Editing a minibinder against a Thermaceae DDE superfamily endonuclease

The target is a DDE superfamily endonuclease from Thermaceae, possibly a single domain of it.

Target sequence: MEKGGLKALIADELNRLGKTMGDALAQIGFSDEMRLGLLGQVRRVLAPRGVKVVQRVQREYQYAYLLLAVIPAIGQLRWRWIPRMKQDHLKPVLEQWALAINVWDGAGVHRGRSLCELSGSRIIQPAYSPELNPAERVFEEVRRAIEGKVYPSLEHKRLAAEQFLTQLAADPTRVKQLCFWPWIQEALCVTSS

Starting binder, 63 residues: PLRLTILIDPNGDDDDIRALVLVDSEDPEDANDPEIRAEIEEIVDEVLKELGYEGVPYEIVFQ

Backbone model:
């Protein structure tokens, strides 16, 4: 299933909900998760000359997840940091966001029974189609902003990403430029402005 | 957050390089969660590849 199939699913769900263009557009989001990790320092043990070295290499890796939704029609971002990809962490965020339609991938954590209690509709995008989710476009910008720098801790790296997201979210015109793609405009029956 | 300590060749055997992955978790139930284990395996595979140790066998131990 390609872009055309996802477009049709969104349009069908909008018709099913009986929403007008204005009010419906502010409640349609695309969401996804990105892992943010930090690999720590290496320690090496040196041995006397001529002795076969028992070399212990030690790396430390810490991580958290950025759960993000884009509402392309109004250029809005919503996000929360969660420690694990588990429904117990996703559900309260999704309840607070209260999107009428949430488009996301078919990961197992997105298909759990506890999420059936949430209001609103969830649409599963085609398998292996990250290019259809504008949340991935935002993740590319986040990675570009923080990649290749040295951070003393995961918290410092998280704060750098948070700062970037805060700046981007303060500019809805820019978010729309990144995320309100022509096929999404067509699915929502909106002319680009 | 989970913290992974990845130890490569902890016994110093040149011909049989292995890794040990020590996992520190704030939630003790993580040790029995197959989704968490699968997630850690994916990360360790990526980290080992990045460090030049792709394909090195490893053991995961929660502590």
């Amino acid at each position: 299933m390609e872009k055309g199939g996802l477009k049709a699913l969104i349009a069908d769900e909008l018709n099913r909900l009986g929403k007008t263009m204005g009010d419906a557009l502010a409640q349609i989001g695309f969401s996804d998760e990105m892992r943010l990790g930090l690999l720590g320092q290496v320690r090496r043990v040196l041995a006397p000359r001529g002795v076969k070295v028992v070399q212990r290499v030690q790396r430390e890796y810490q991580y958290a997840y950025l759960l993000l939704a884009v509402i392309p029609a109004i250029g809005q971002l919503r996000w929360r940091w969660i420690p694990r990809m588990k429904q117990d962490h996703l559900k309260p965020v999704l309840e607070q966001w209260a999107l009428a339609i949430n488009v996301w991938d078919g990961a197992g954590v997105h298909r759990g029974r506890s999420l059936c209690e949430l209001s609103g509709s969830r649409i599963i995008q085609p398998a292996y189609s990250p290019e259809l989710n504008p949340a991935e476009r935002v993740f590319e910008e986040v990675r570009r902003a923080i990649e290749g720098k040295v951070y003393p801790s995961l918290e410092h790296k998280r704060l750098a990403a948070e700062q970037f997201l805060t700046q981007l979210a303060a500019d809805p015109t820019r978010v729309k430029q990144l995320c309100f793609w022509p096929w999404i405009q067509e699915a929502l029956c909106v002319t680009s402005s | 957050p989970l913290r992974l300590t990845i130890l490569i060749d902890p016994n110093g055997d040149d011909d049989d390089i292995r890794a040990l992955v020590l996992v520190d978790s704030e939630d003790p139930e993580d040790a029995n969660d197959p989704e968490i284990r699968a997630e850690i395996e994916e990360i360790v595979d990526e980290v080992l590849k990045e460090l030049g140790y792709e394909g090195v066998p490893y053991e995961i131990v929660f502590q």

All structures and binding outcomes here are computed, and none is measured.

The binder's first strand pairs with a target strand, with Leu4, Ile6 and Ile8 making backbone hydrogen bonds to target Tyr61, Arg59 and Val57, respectively. Its second helix lays Glu39, Ile43, Val47 and Leu51 across target Arg35, Leu39, Arg59, Tyr61, Tyr63 and Tyr65. Binder Arg3, Asp30, Asp33 and Glu46 form salt bridges with target Glu60, Arg84, Lys86 and Arg35, in that order. Each step edits the best design so far, called the parent, and is compared with it.

Step 1. The binder takes two loop edits, p.Gly12His and p.Asp27Asn. Gly12 has no steady target contact, and Asp27 only grazes target Arg84. For binding to the target, the pair is predicted to be neutral, and the parent stays. His12 finds no partner and Asn27 still grazes Arg84, so both changes probably lie too far out to matter.

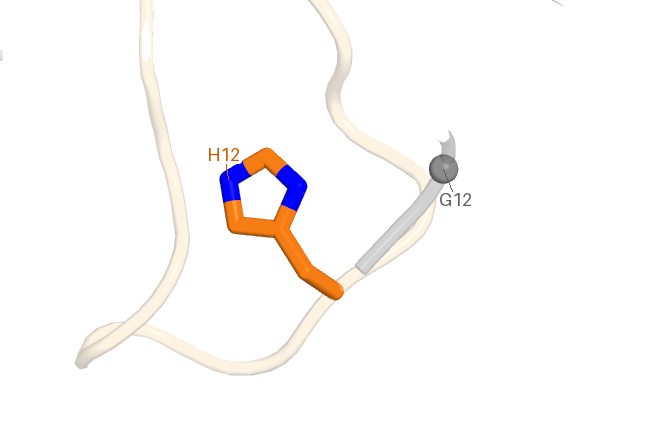
Binder p.Gly12His, with the old binder overlaid on the new pose and no target residue near enough to draw; close-ups show old side chains in gray, new ones in orange and target residues in blue. Throughout, dashed lines are the polar contacts of just the one model drawn; some don't hold up in repeat predictions, and the text doesn't count them.

Step 2. The edit p.Leu2Tyr replaces a binder loop residue that rests on target Tyr63. The model expects binding to fall, and the edit is dropped. The variant has no reliable placement, so its contacts cannot be read. A larger, more rigid side chain with a polar tip may fit this spot less well than leucine.

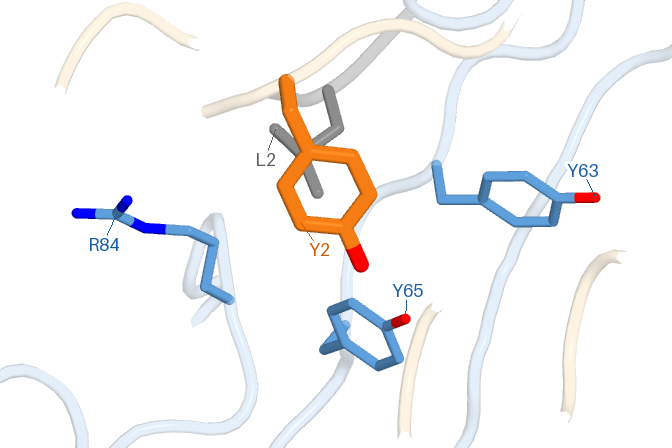
Binder p.Leu2Tyr with target Tyr63, Tyr65 and Arg84.

Step 3. The edit p.Pro1Phe changes the binder's first residue, which brushes target Tyr63 and Pro83. Relative to the parent, it is likely neutral for binding, and Pro1 stays. Phe1 does settle against target Ala64 and Leu154, but packing at a presumably mobile chain end may be worth little.

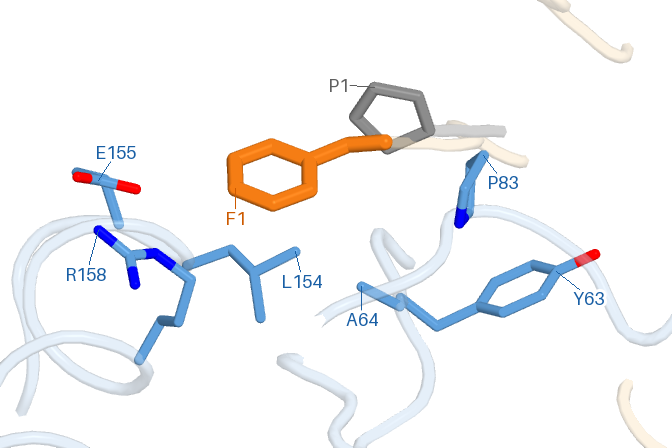
Binder p.Pro1Phe with target Tyr63, Ala64, Pro83, Leu154, Glu155 and Arg158.

Step 4. In the binder's second helix, p.Glu50Phe replaces a residue in marginal contact with target Leu39. For binding, the edit is computed to be neutral, and it is not kept. The ring now leans on Leu39, a reasonable hydrophobic match, and the contacts do not explain why no gain follows.

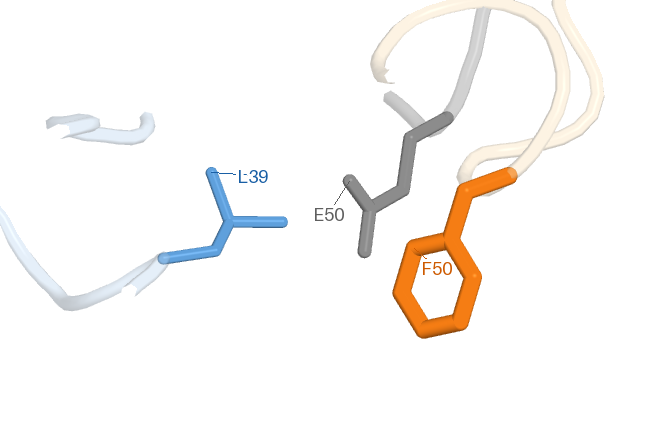
Binder p.Glu50Phe with target Leu39.

Step 5. The edits p.Arg3Asp and p.Glu39Met come together. Binder Arg3 lies against target Glu60 and Gln62 and forms a salt bridge with Glu60. Binder Glu39 touches target Tyr63 and Tyr65 and hydrogen-bonds to the latter. The model expects binding to fall, so the parent stays. The complex cannot be placed with confidence. Asp3 could repel Glu60, and methionine is a poor substitute as a hydrogen-bond acceptor, but the two effects cannot be separated.

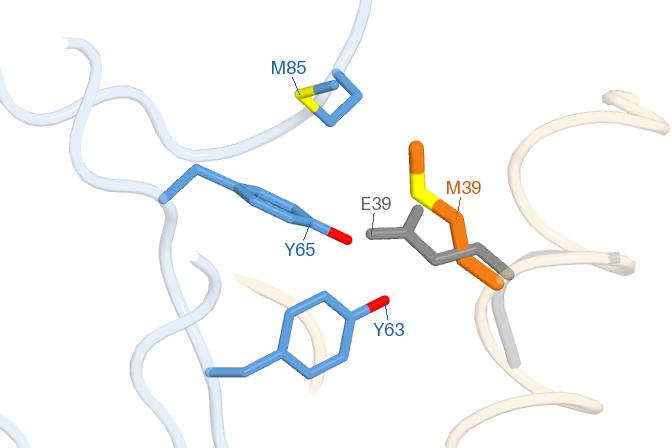
Binder p.Glu39Met, overlaid on the earlier design's pose, with target Tyr63, Tyr65 and Met85.

Step 6. On the binder's first strand, p.Leu7His replaces a side chain lying against target Gln58. The edit is likely beneficial for binding, and the variant becomes the parent. His7 touches the same glutamine, so the contacts leave the gain unexplained. A compact polar ring may simply suit this polar neighbor better.

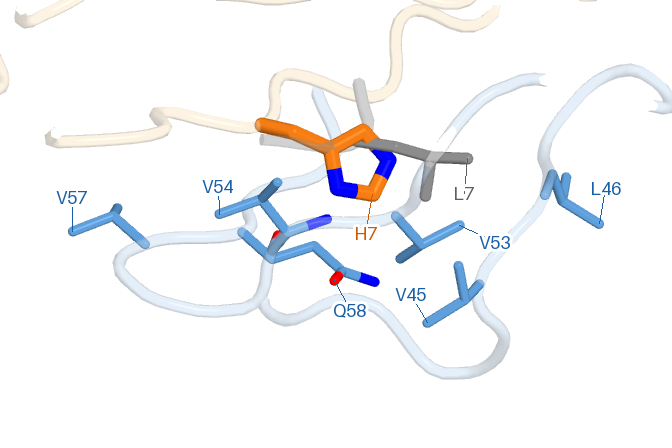
Binder p.Leu7His with target Val45, Leu46, Val53, Val54, Val57 and Gln58.

Step 7. The edit p.Asp33Ala changes a binder loop residue that forms a salt bridge with target Lys86. For binding, it is predicted to be detrimental, and Asp33 stays. Ala33 makes no steady contact and the pose shifts: binder Asp27 takes over Lys86, while binder Ile8 stops packing on target Val57. The original charge pair may help position the binder in this parent.

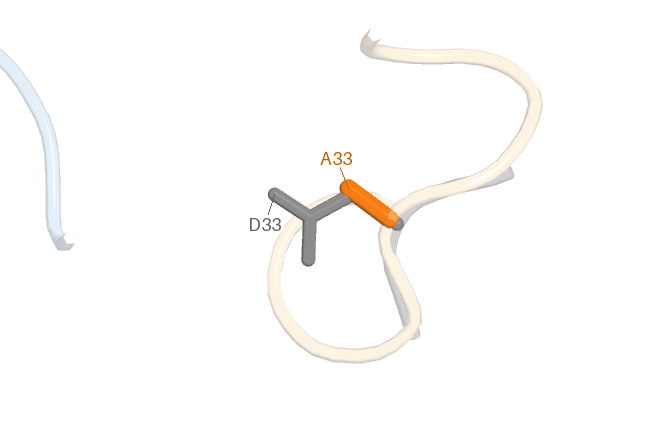
Binder p.Asp33Ala, with the old binder overlaid on the new pose and no target residue within drawing range.

Step 8. The edit p.Gln63Glu alters the binder's last residue, which has no lasting contact with the target. The model expects binding to hold, and the parent is unchanged. Glu63 is equally unengaged, so its charge probably has nothing to act on.

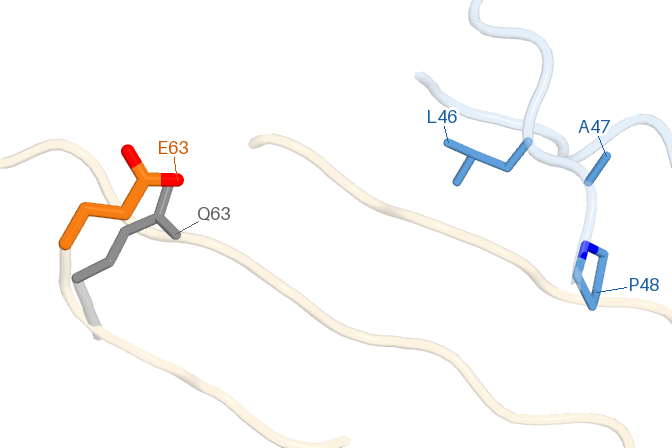
Binder p.Gln63Glu with target Leu46, Ala47 and Pro48.

Step 9. In the binder's second helix, p.Ile43Asp replaces a side chain nestled against target Arg35, Tyr61 and Tyr63. The edit is likely strongly detrimental to binding, and it is discarded. No dependable pose emerges. Aspartate probably gives up hydrophobic cover of the tyrosine rings and puts a charge where it is costly to bury, even with an arginine nearby.

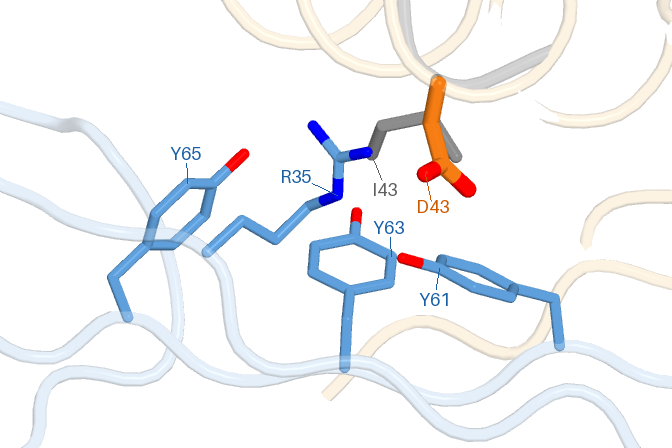
Binder p.Ile43Asp, overlaid on the earlier design's pose, with target Arg35, Tyr61, Tyr63 and Tyr65.

Step 10. The edit p.Pro10Leu changes a first-strand binder residue resting on target Arg56. For binding, it is predicted to be beneficial, and it carries forward. Leu10 makes a backbone hydrogen bond with target Gln55 and packs against Gln55 and Val57. Binder Asp9 gains a salt bridge with target Arg56, although binder Ile8 loses its packing on Val57 and binder Arg18 nears the like charge of target Arg49. Leucine has the backbone NH that proline lacks, which plausibly helps extend the strand pairing.

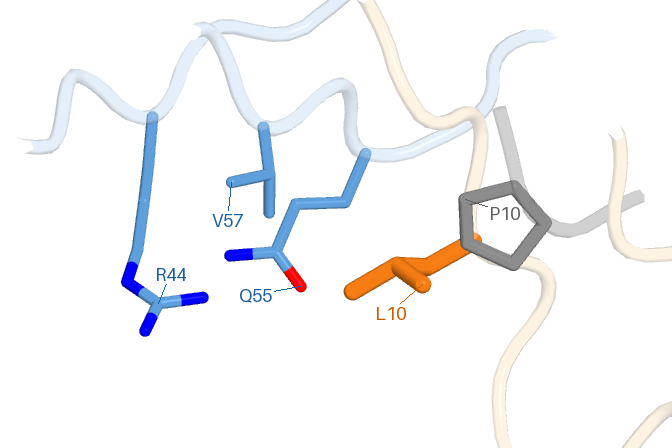
Binder p.Pro10Leu, with the old binder overlaid on the new pose, beside target Arg44, Gln55 and Val57.

Step 11. The edit p.Leu4Ile changes a binder strand residue that shares a backbone hydrogen bond with target Tyr61 and touches Tyr61 and Tyr63. The model expects binding to rise, making this the new parent. Ile4 keeps the backbone bond but not the packing. Binder Arg3 also leaves target Gln62, and the bridge from binder Asp33 to target Lys86 lapses. These losses do not explain a gain, though a beta-branched residue may steady the strand.

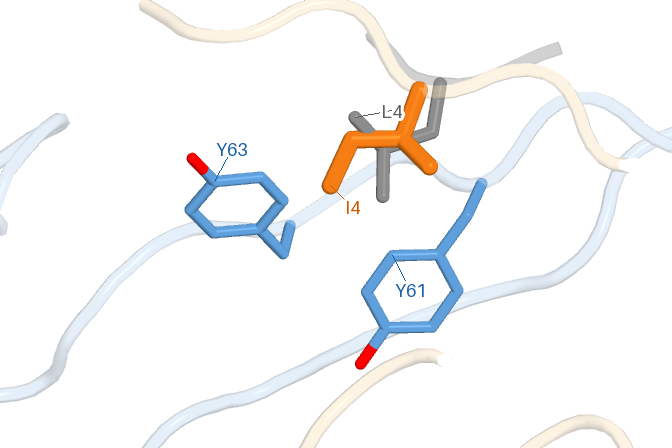
Binder p.Leu4Ile with target Tyr61 and Tyr63.

Step 12. The edits p.Arg3Leu and p.Asn11Glu come together. Binder Arg3 rests on target Glu60, while binder Asn11 hydrogen-bonds to target Arg49 and touches Val54. The pair is likely beneficial for binding, and both edits are kept. The pose shifts, with Leu3 against target Gln62 and Glu11 only skimming target Val54, Gln55 and Arg56. Binder Leu2 trades its packing on target Tyr63 and Arg84 for packing on Pro83 and a backbone hydrogen bond to Arg84. Binder Ile4 loses its backbone bond with target Tyr61 and meets Tyr63. The gain may come from this reseating, and neither edit can be credited alone.

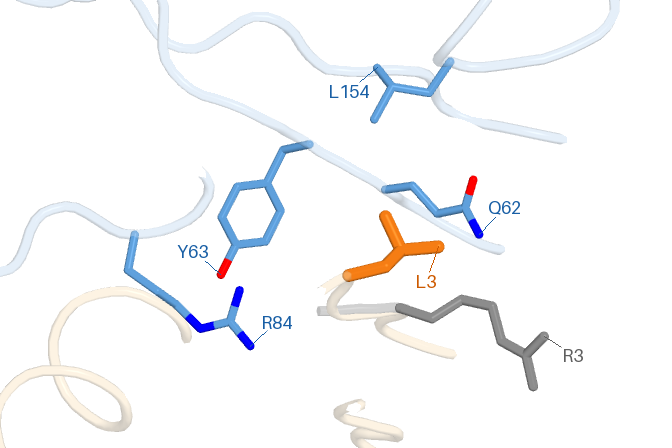
Binder p.Arg3Leu, with the old binder overlaid on the new pose, beside target Gln62, Tyr63, Arg84 and Leu154.

Step 13. The binder takes p.His7Arg and p.Val47Trp. His7 now rests on target Glu60 and hydrogen-bonds to it, while Val47 sits against target Leu39 and Tyr61. For binding, the pair is predicted to be strongly detrimental, and the parent stays. The binder adopts a different pose, with Arg7 against the like-charged target Arg56 and Trp47 on target Val57, Gln58 and Arg59. Tryptophan may be too bulky for valine's site, and charge repulsion may contribute, but neither edit is tested alone.

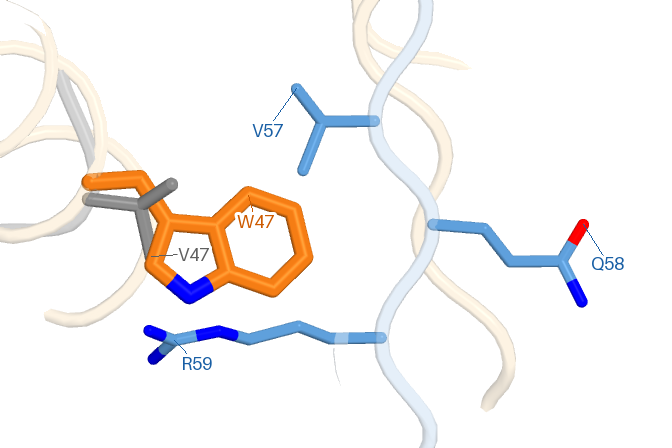
Binder p.Val47Trp, with the old binder overlaid on the new pose, beside target Val57, Gln58 and Arg59.

Step 14. The edit p.Leu2Arg replaces the binder residue that now lies on target Pro83 and hydrogen-bonds through the backbone to Arg84. The model expects binding to fall sharply, and Leu2 stays. The variant's position is uncertain. A positive charge beside Arg84 is probably unfavorable, and with the tyrosine result this suggests a preference for a medium-sized aliphatic side chain.

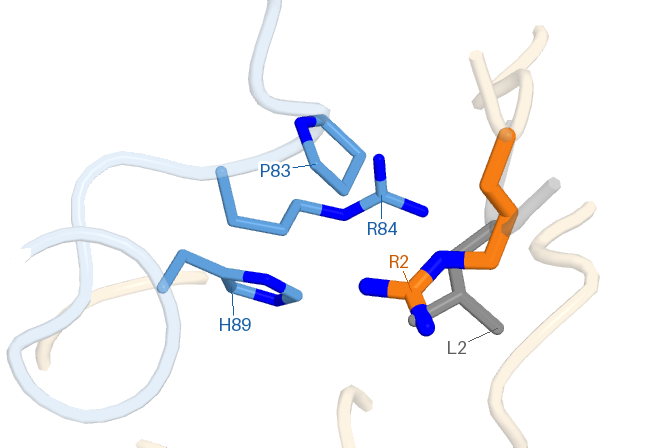
Binder p.Leu2Arg with target Pro83, Arg84 and His89.

Step 15. The edits p.Asp9Ser and p.Val47Ile come together. Binder Asp9 touches target Gln58, and binder Val47 sits against target Leu39 and Tyr61. The pair is likely beneficial for binding, and both edits are kept. Ser9 touches target Gln55, Ile47 retains valine's partners, and binder Leu51 loses contact with target Leu39. One extra carbon may fill the site at 47 without crowding it, though serine could equally account for the gain.

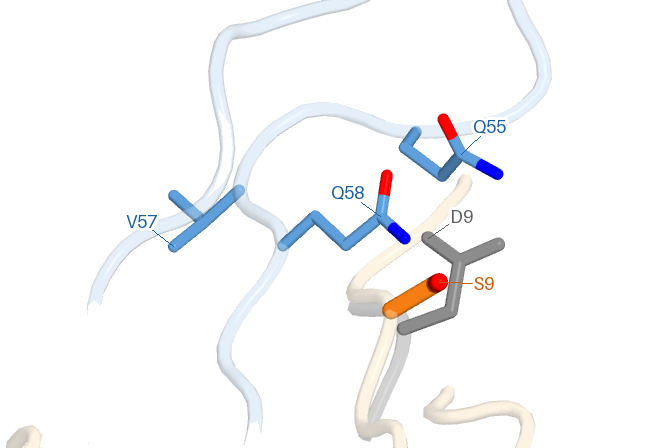
Binder p.Asp9Ser with target Gln55, Val57 and Gln58.

This last variant is the best overall, with a confidently modelled interface and predicted binding far better than at the start. It carries p.Arg3Leu, p.Leu4Ile, p.Leu7His, p.Asp9Ser, p.Pro10Leu, p.Asn11Glu and p.Val47Ile.

Final binder: PLLITIHISLEGDDDDIRALVLVDSEDPEDANDPEIRAEIEEIVDEILKELGYEGVPYEIVFQ

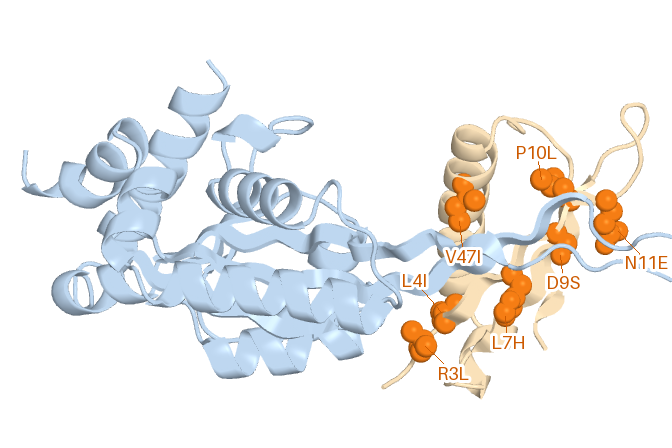
The whole final complex, with the target in pale blue, the binder in pale orange and side chains that differ from the start as orange spheres.

The predictions favor a binder that pairs a strand with target residues 56 to 61. That pairing ends up offset by two residues from the start, with binder Ile6 bonding to target Tyr61, Ile8 to Arg59, and Leu10 to Arg56 and Val57. Along this strand, the model prefers isoleucine at 4, histidine at 7 and leucine over proline at 10. Just ahead of it, binder position 2 does best with leucine, which ends up on target Pro83.

On the second helix, the predictions favor branched hydrophobic side chains at binder 43 and 47 to cover target Leu39, Tyr61 and Tyr63. Around them, the final model pairs binder Asp14, Asp30, Asp33 and Glu46 with target Arg56, Arg84, Lys86 and Arg35, respectively, and keeps the hydrogen bond from binder Glu39 to target Tyr65. Of these acidic residues, only Asp33 is tested alone.

The predictions disfavor aspartate at binder 43, tyrosine or arginine at 2, and alanine at 33. They also disfavor two combinations, Asp3 with Met39 and Arg7 with Trp47. The substitutions tried at the chain ends and at binder 12, 27 and 50 leave predicted binding about the same.